Biochemist: The target is a phage head-tail adaptor from Acinetobacter: MQSGQLDTLFEVYQQSSEKNTAGQKKDVWTVIGSFYGGVEPISTQTFVQSGLQGSALVCRVVMRPDDYPGLNAALIIKDVDRGEIYKISGVLPINKGKQSLLCMIGKLL

The starting binder is a nanobody: QLQLVESGGGLVQAGGSMRLSCAASRNIIDFTVGWHRQAPGKQRELVAKINDEGTYYADSVKGRFTISRDNTKNTVYLQMNSLKVEDTAVYYCAALDPRTGRLYWGQGTQVTVSS

In silico complex, binder last:
Amino acid sequence: MQSGQLDTLFEVYQQSSEKNTAGQKKDVWTVIGSFYGGVEPISTQTFVQSGLQGSALVCRVVMRPDDYPGLNAALIIKDVDRGEIYKISGVLPINKGKQSLLCMIGKLL
Amino acid sequence: QLQLVESGGGLVQAGGSMRLSCAASRNIIDFTVGWHRQAPGKQRELVAKINDEGTYYADSVKGRFTISRDNTKNTVYLQMNSLKVEDTAVYYCAALDPRTGRLYWGQGTQVTVSS
Repeated sequence: MQSGQLDTLFEVYQQSSEKNTAGQKKDVWTVIGSFYGGVEPISTQTFVQSGLQGSALVCRVVMRPDDYPGLNAALIIKDVDRGEIYKISGVLPINKGKQSLLCMIGKLL
Repeated sequence: QLQLVESGGGLVQAGGSMRLSCAASRNIIDFTVGWHRQAPGKQRELVAKINDEGTYYADSVKGRFTISRDNTKNTVYLQMNSLKVEDTAVYYCAALDPRTGRLYWGQGTQVTVSS
């Protein structure tokens, strides 16, 4: 994967609770924005520096922070073309003008 | 509200050229505009993208395809040269409003490259 290629279109999903017609609370995911990013593997150094525990991380998503401010661990992102869904587990500090999102497998259920 | 209409697709012989157009219902000068394609049995992929940082091309099309825009017509073009059978796909225009993060799609236009 080449550096600086933000070749993946993501939709950003935010969770909310809504009641169905039977009065039950149901989680609803709503698209709140989109951005282009790059999917990169997790390095051992990145994993250690993140402070996150566990082996569930599957990738790092690199993006321009100004393309979608406010990405955080409450959000899910979806690769629109490939259908891959990721839960953001952490957001690394901006490095060399790019923001990295540490991601695990996500679901929009 | 933004509407996108693709046009210019059709049948072309390998080695030929074709230009796709993505006409927007209003000014999209500040948007990121991408052409995505989906070939039969394959996942959809980004082909070319244009924004304030410049242009991007997938490796499979570099040197053959050119993305450009005409802001007076609210239109983005994909010039496709030296077409190959593997370029056969439905081509979709996507426009991303960087201010809101809203994404808009056209309905797609079929490009068929015959040998």

Where do they meet?

Structural biologist: On the target's strands around L9, S34 and Y36, which binder T32, H36, L46, L96, L103 and W105 cover. In the adjoining loops, target D81 forms a salt bridge with binder R44, and target R64 with binder D52 and E53. Numbering is sequential along each chain. All structures and outcomes here come from prediction, not measurement.

Biochemist: What does the first round, L103F in CDR3, do?

Structural biologist: It is predicted to impair binding, so the start remains the parent sequence. Leucine rests against target L9 and S34; phenylalanine keeps both and adds target Y36. The contacts don't explain the loss, though a rigid ring may fit less comfortably.

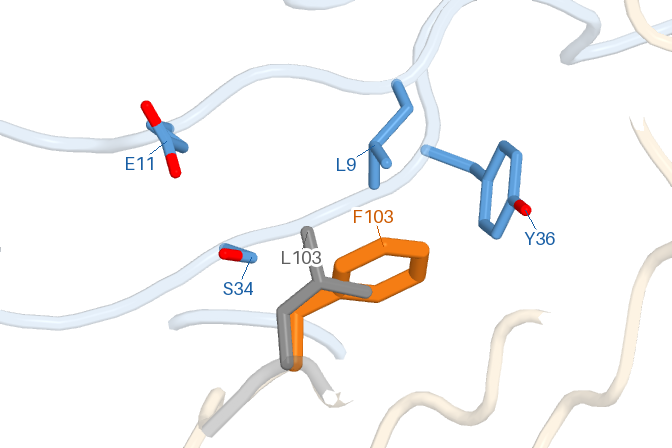
L103F near target L9, E11, S34 and Y36, with the old side chain gray, the new one orange and the target blue. These views use one predicted model apiece and draw its polar contacts as dashes; only those that persist from model to model count as bonds in the text.

Biochemist: What about E53W, G101T and L103K together?

Structural biologist: Predicted binding falls sharply, and no reliable complex emerges. The replacements remove the acid paired with target R64, put a branched residue where glycine's backbone bonds to target S34, and bring a charge toward hydrophobic target L9. Any could be responsible.

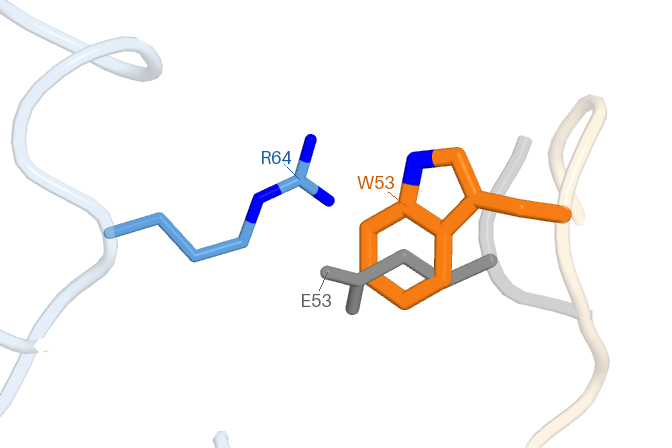
E53W beside target R64, overlaid on the parent's pose.

Biochemist: And P98R, in CDR3?

Structural biologist: That is predicted to improve binding and gives the new parent sequence. Proline only grazes target D67, whereas arginine forms a salt bridge with it. This presumably outweighs the like charge of nearby target R64, the lost bridge from binder D52 to that residue, and the lost packing of binder E53 and Y56 against target R64 and Q5, respectively.

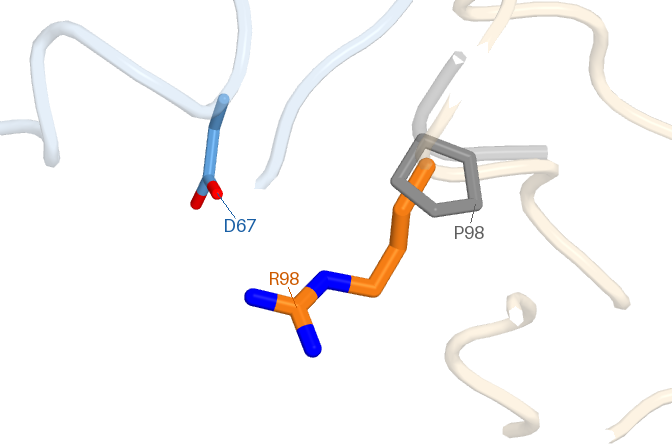
P98R beside target D67.

Biochemist: How do N51S, D97S and G101N fare?

Structural biologist: Together they improve predicted binding, and all join the parent sequence. N101 keeps glycine's backbone hydrogen bond to target S34, adds bonds to the backbones of target S34 and D67, and leans on target Y68. Binder positions 51 and 97 make no lasting contact before or after, so asparagine's amide is a plausible cause, but it isn't tested alone.

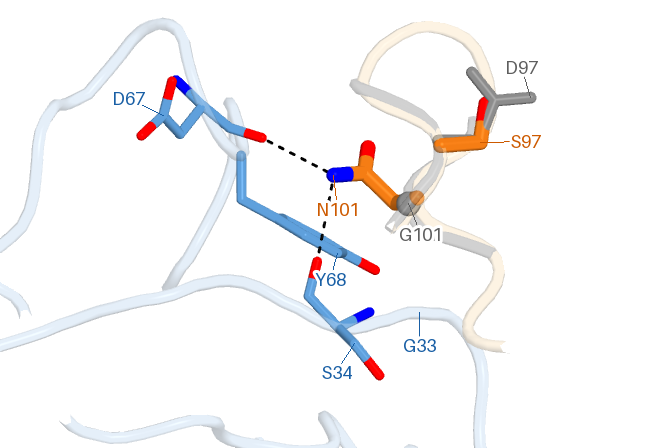
G101N and D97S with target G33, S34, D67 and Y68.

Biochemist: What happens with T32D, E53A and L103Y?

Structural biologist: They are predicted to impair binding severely, leaving the binder's placement uncertain. Aspartate puts a charge where threonine meets target Y36, alanine cannot bridge to target R64, and tyrosine may crowd target L9. Their effects can't be separated.

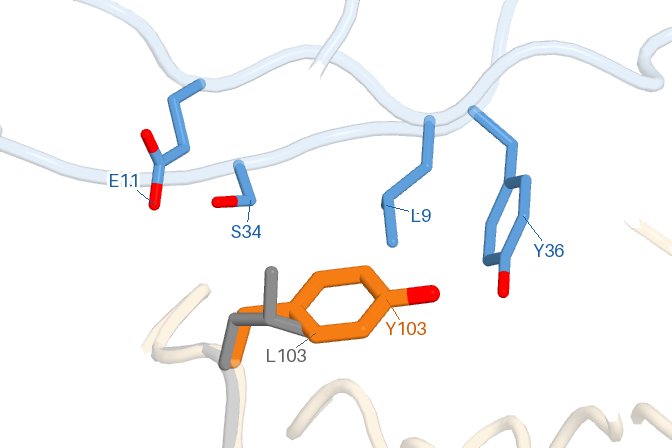
L103Y near target L9, E11, S34 and Y36, overlaid on the parent's pose.

Biochemist: And K49E, A58V and N101D?

Structural biologist: Modelled binding is much weaker, with no dependable structure. In the parent, K49 bonds to the backbone of target L6 and lies against target Y36, while A58 has no steady contact. The acidic side chains at 49 and 101 cannot ordinarily donate hydrogen bonds, which may explain the loss.

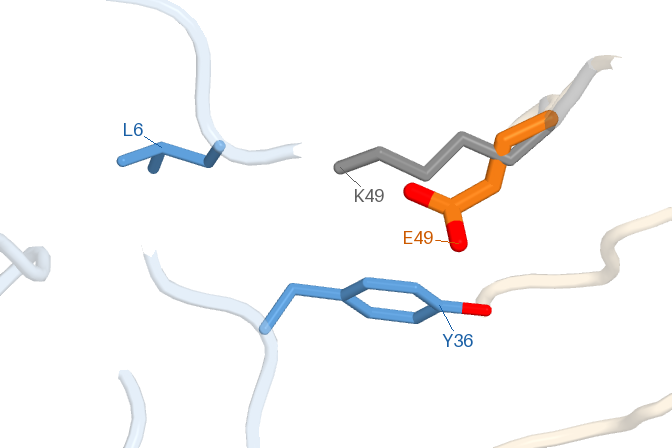
K49E near target L6 and Y36, overlaid on the parent's pose.

Biochemist: What does N101Y do?

Structural biologist: It leaves predicted binding about the same, so N101 stays. Tyrosine retains the backbone bond to target S34 and trades the amide's bonds for packing against target D67, Y68 and P69, apparently an even exchange. Binder R44 also loses a bond to the backbone of target V80.

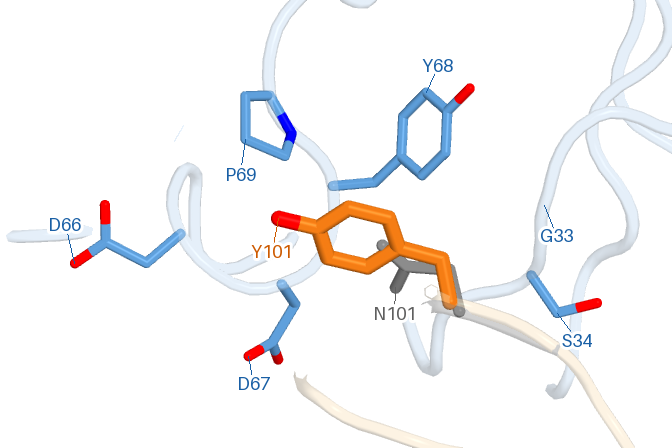
N101Y with target S34, D67, Y68 and P69.

Biochemist: How about E53K, L96Y and L103F?

Structural biologist: This round is predicted to impair binding greatly and yields no trustworthy arrangement. Lysine would face the positive target R64, and tyrosine may be too large where L96 nestles against target S34, F35 and Y36. L103F is already unfavorable alone in the starting design.

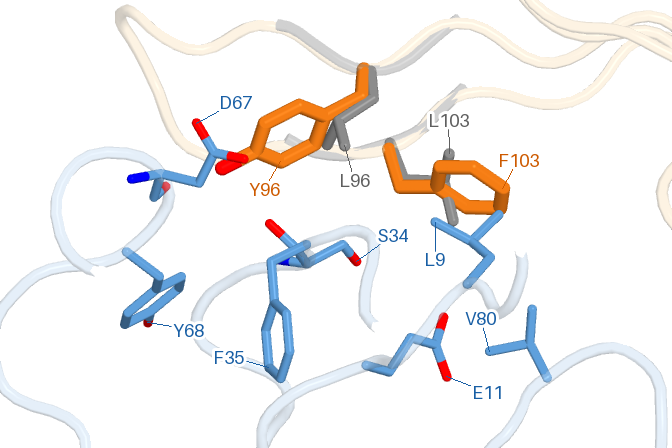
L96Y and L103F near target L9, S34 and F35, overlaid on the parent's pose.

Biochemist: And T32A, Y56A and L96D?

Structural biologist: Expected binding drops steeply, and the complex is unresolved. The alanines shorten side chains that touch target Y36 (from T32) and target Q5 and D7 (from Y56), while aspartate puts a charge in leucine's largely nonpolar seat.

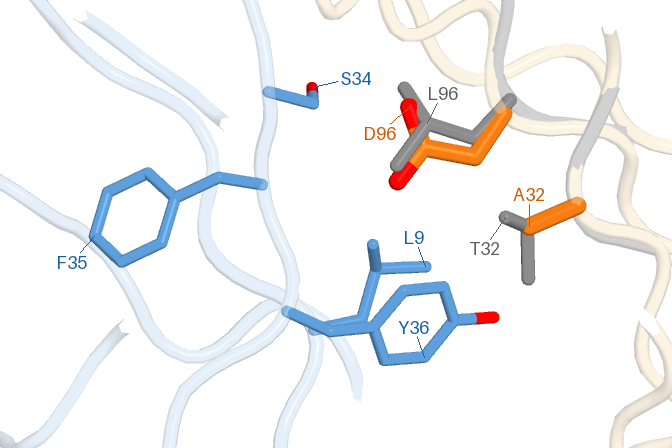
L96D and T32A near target L9, S34, F35 and Y36, overlaid on the parent's pose.

Biochemist: What comes of T32L, G34Y and L103M?

Structural biologist: They are predicted to impair binding heavily, and the binder docks differently. Its residue 32 moves from target Y36 to D7, and residue 103 leaves target L9 and S34 to brush D67. Binder residue 34 only skims target Y36 either way. Added bulk may disfavor the original fit.

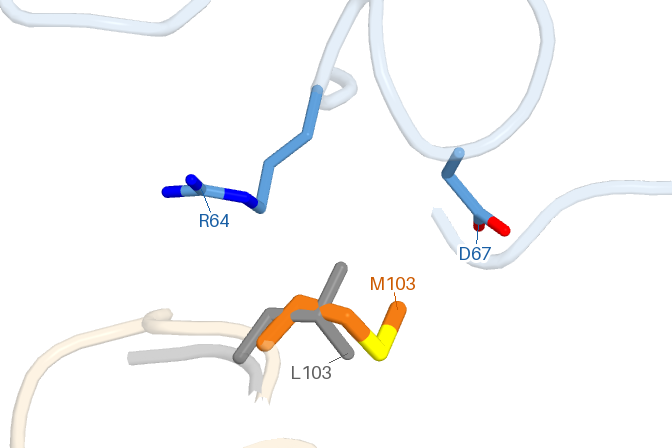
L103M near target R64 and D67, with the parent laid onto the variant's pose.

Biochemist: What about K49I, Y56Q and N101P?

Structural biologist: Computed binding is far poorer, without a credible docking. Isoleucine cannot reproduce lysine's bond to target L6, and glutamine replaces the ring against target Q5 and D7. Proline lacks a backbone NH, so it could disrupt the pairing with target S34.

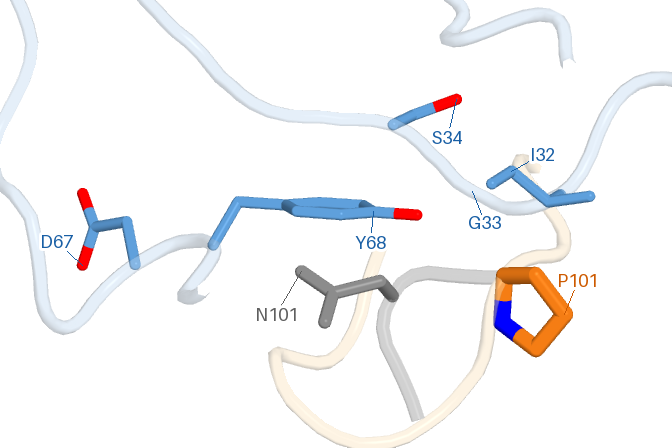
N101P near target G33, S34, D67 and Y68, overlaid on the parent's pose.

Biochemist: And N101W?

Structural biologist: Predicted binding is essentially unchanged, and the parent sequence stands. Tryptophan keeps the backbone pairing with target S34, bonds to the backbone of target D67, and lies against target Y68 and P69. This position seems to have room for large rings.

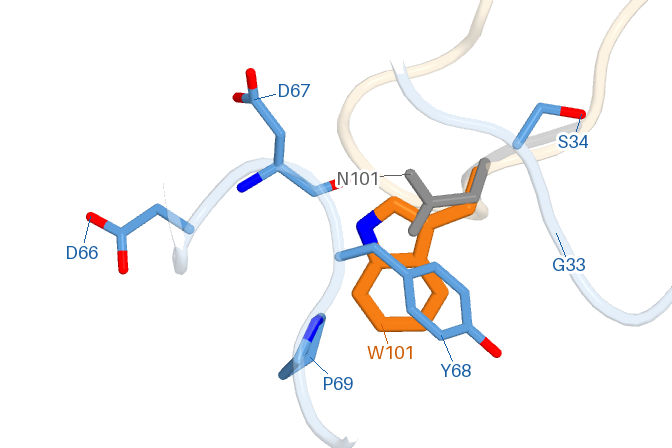
N101W with target S34, D67, Y68 and P69.

Biochemist: How does Y56D, in CDR2, fare?

Structural biologist: It makes little difference to predicted binding and isn't kept. Tyrosine touches target Q5 and D7, while aspartate has no stable partner, so that packing appears dispensable.

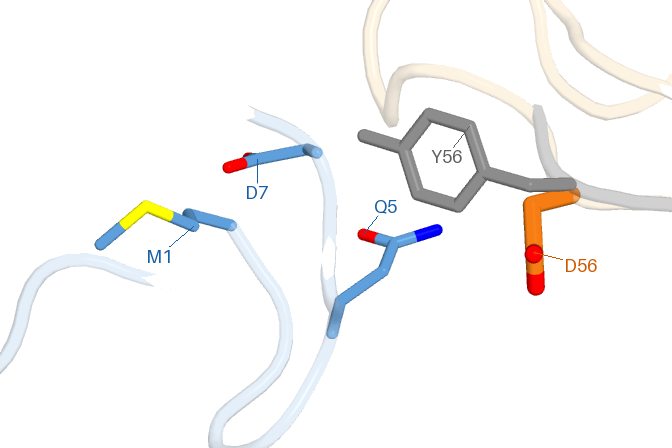
Y56D with target M1, Q5 and D7.

Biochemist: And K49Q, N101D and L103P?

Structural biologist: The combination is predicted to impair binding strongly, with no settled placement. It removes lysine's charge near target L6, sets an acid near target D67, and may distort the backbone where leucine covers target L9. No single cause is isolated.

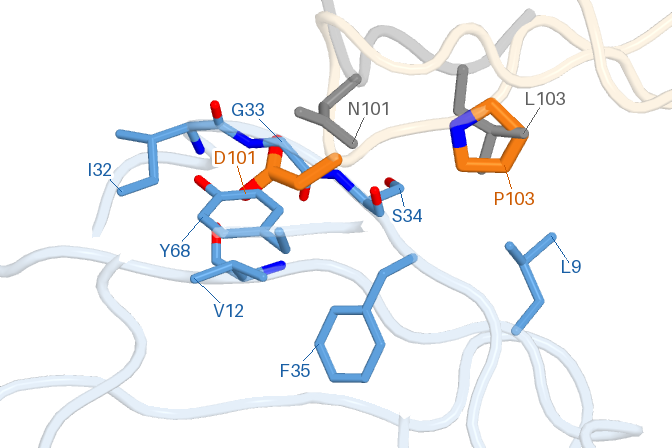
N101D and L103P near target L9, S34, F35 and Y68, overlaid on the parent's pose.

Biochemist: What does L96D do alone?

Structural biologist: It is enough to impair predicted binding drastically, and no convincing complex remains. Leucine sits against target S34, F35 and Y36, where burying a carboxylate probably costs too much. This could account for the earlier round containing L96D, though it doesn't clear the two alanines.

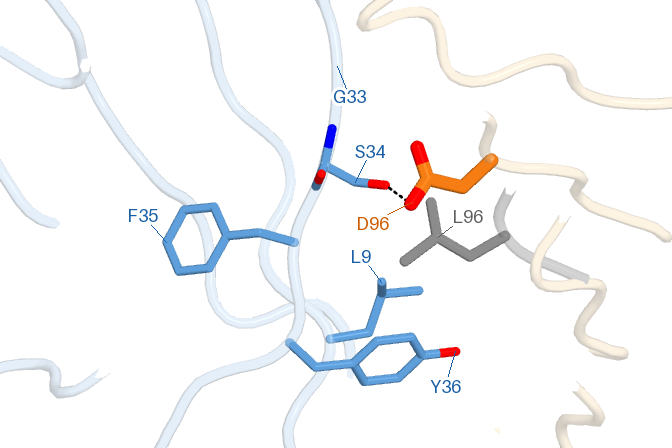
L96D near target S34, F35 and Y36, overlaid on the parent's pose.

Biochemist: And E53D?

Structural biologist: Predicted binding holds about level, so E53 stays. Both acids form a salt bridge with target R64, suggesting that either length will serve.

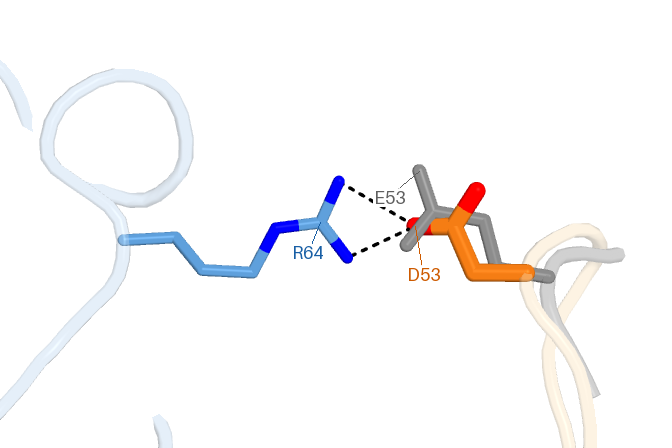
E53D beside target R64.

Biochemist: Which design ranks highest overall?

Structural biologist: The one carrying N51S, D97S, P98R and G101N, which has a confidently modelled interface and is predicted to bind far better than the start: QLQLVESGGGLVQAGGSMRLSCAASRNIIDFTVGWHRQAPGKQRELVAKISDEGTYYADSVKGRFTISRDNTKNTVYLQMNSLKVEDTAVYYCAALSRRTNRLYWGQGTQVTVSS

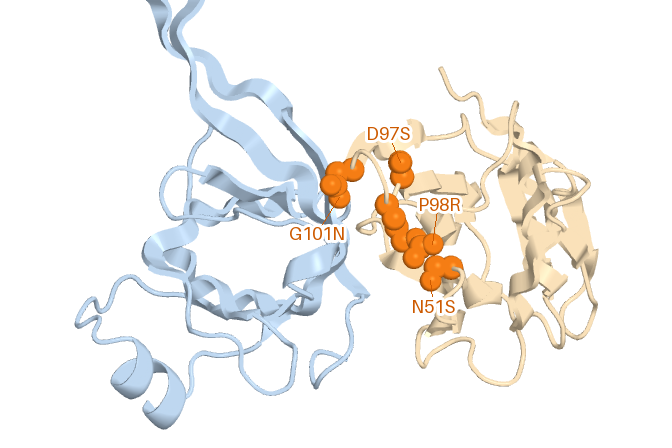
The whole final complex, with the target pale blue, the binder pale orange and side chains that differ from the start as orange spheres.

Biochemist: So what does this target want from a binder?

Structural biologist: The predictions favor a nonpolar center, with leucines at binder 96 and 103 over target L9 and S34 through Y36, flanked by binder T32, H36, L46 and W105. Around it lie polar partners: binder R44 for target D81, Q43 for target R82, K49 for the backbone of target L6, and either acid at 53 for target R64. Most of these are not tested singly.

Arginine is favored over proline at binder 98, although its bridge to target D67 is not among the final design's contacts. At 101, asparagine, tyrosine and tryptophan do about equally well, each preserving the backbone bond to target S34, and 56 can lose its ring. The predictions argue most directly against aspartate at 96 and, less strongly, phenylalanine at 103. From combined replacements only, they also caution against losing K49 or the acid at 53, placing aspartate or proline at 101, and adding bulk at 32 and 34.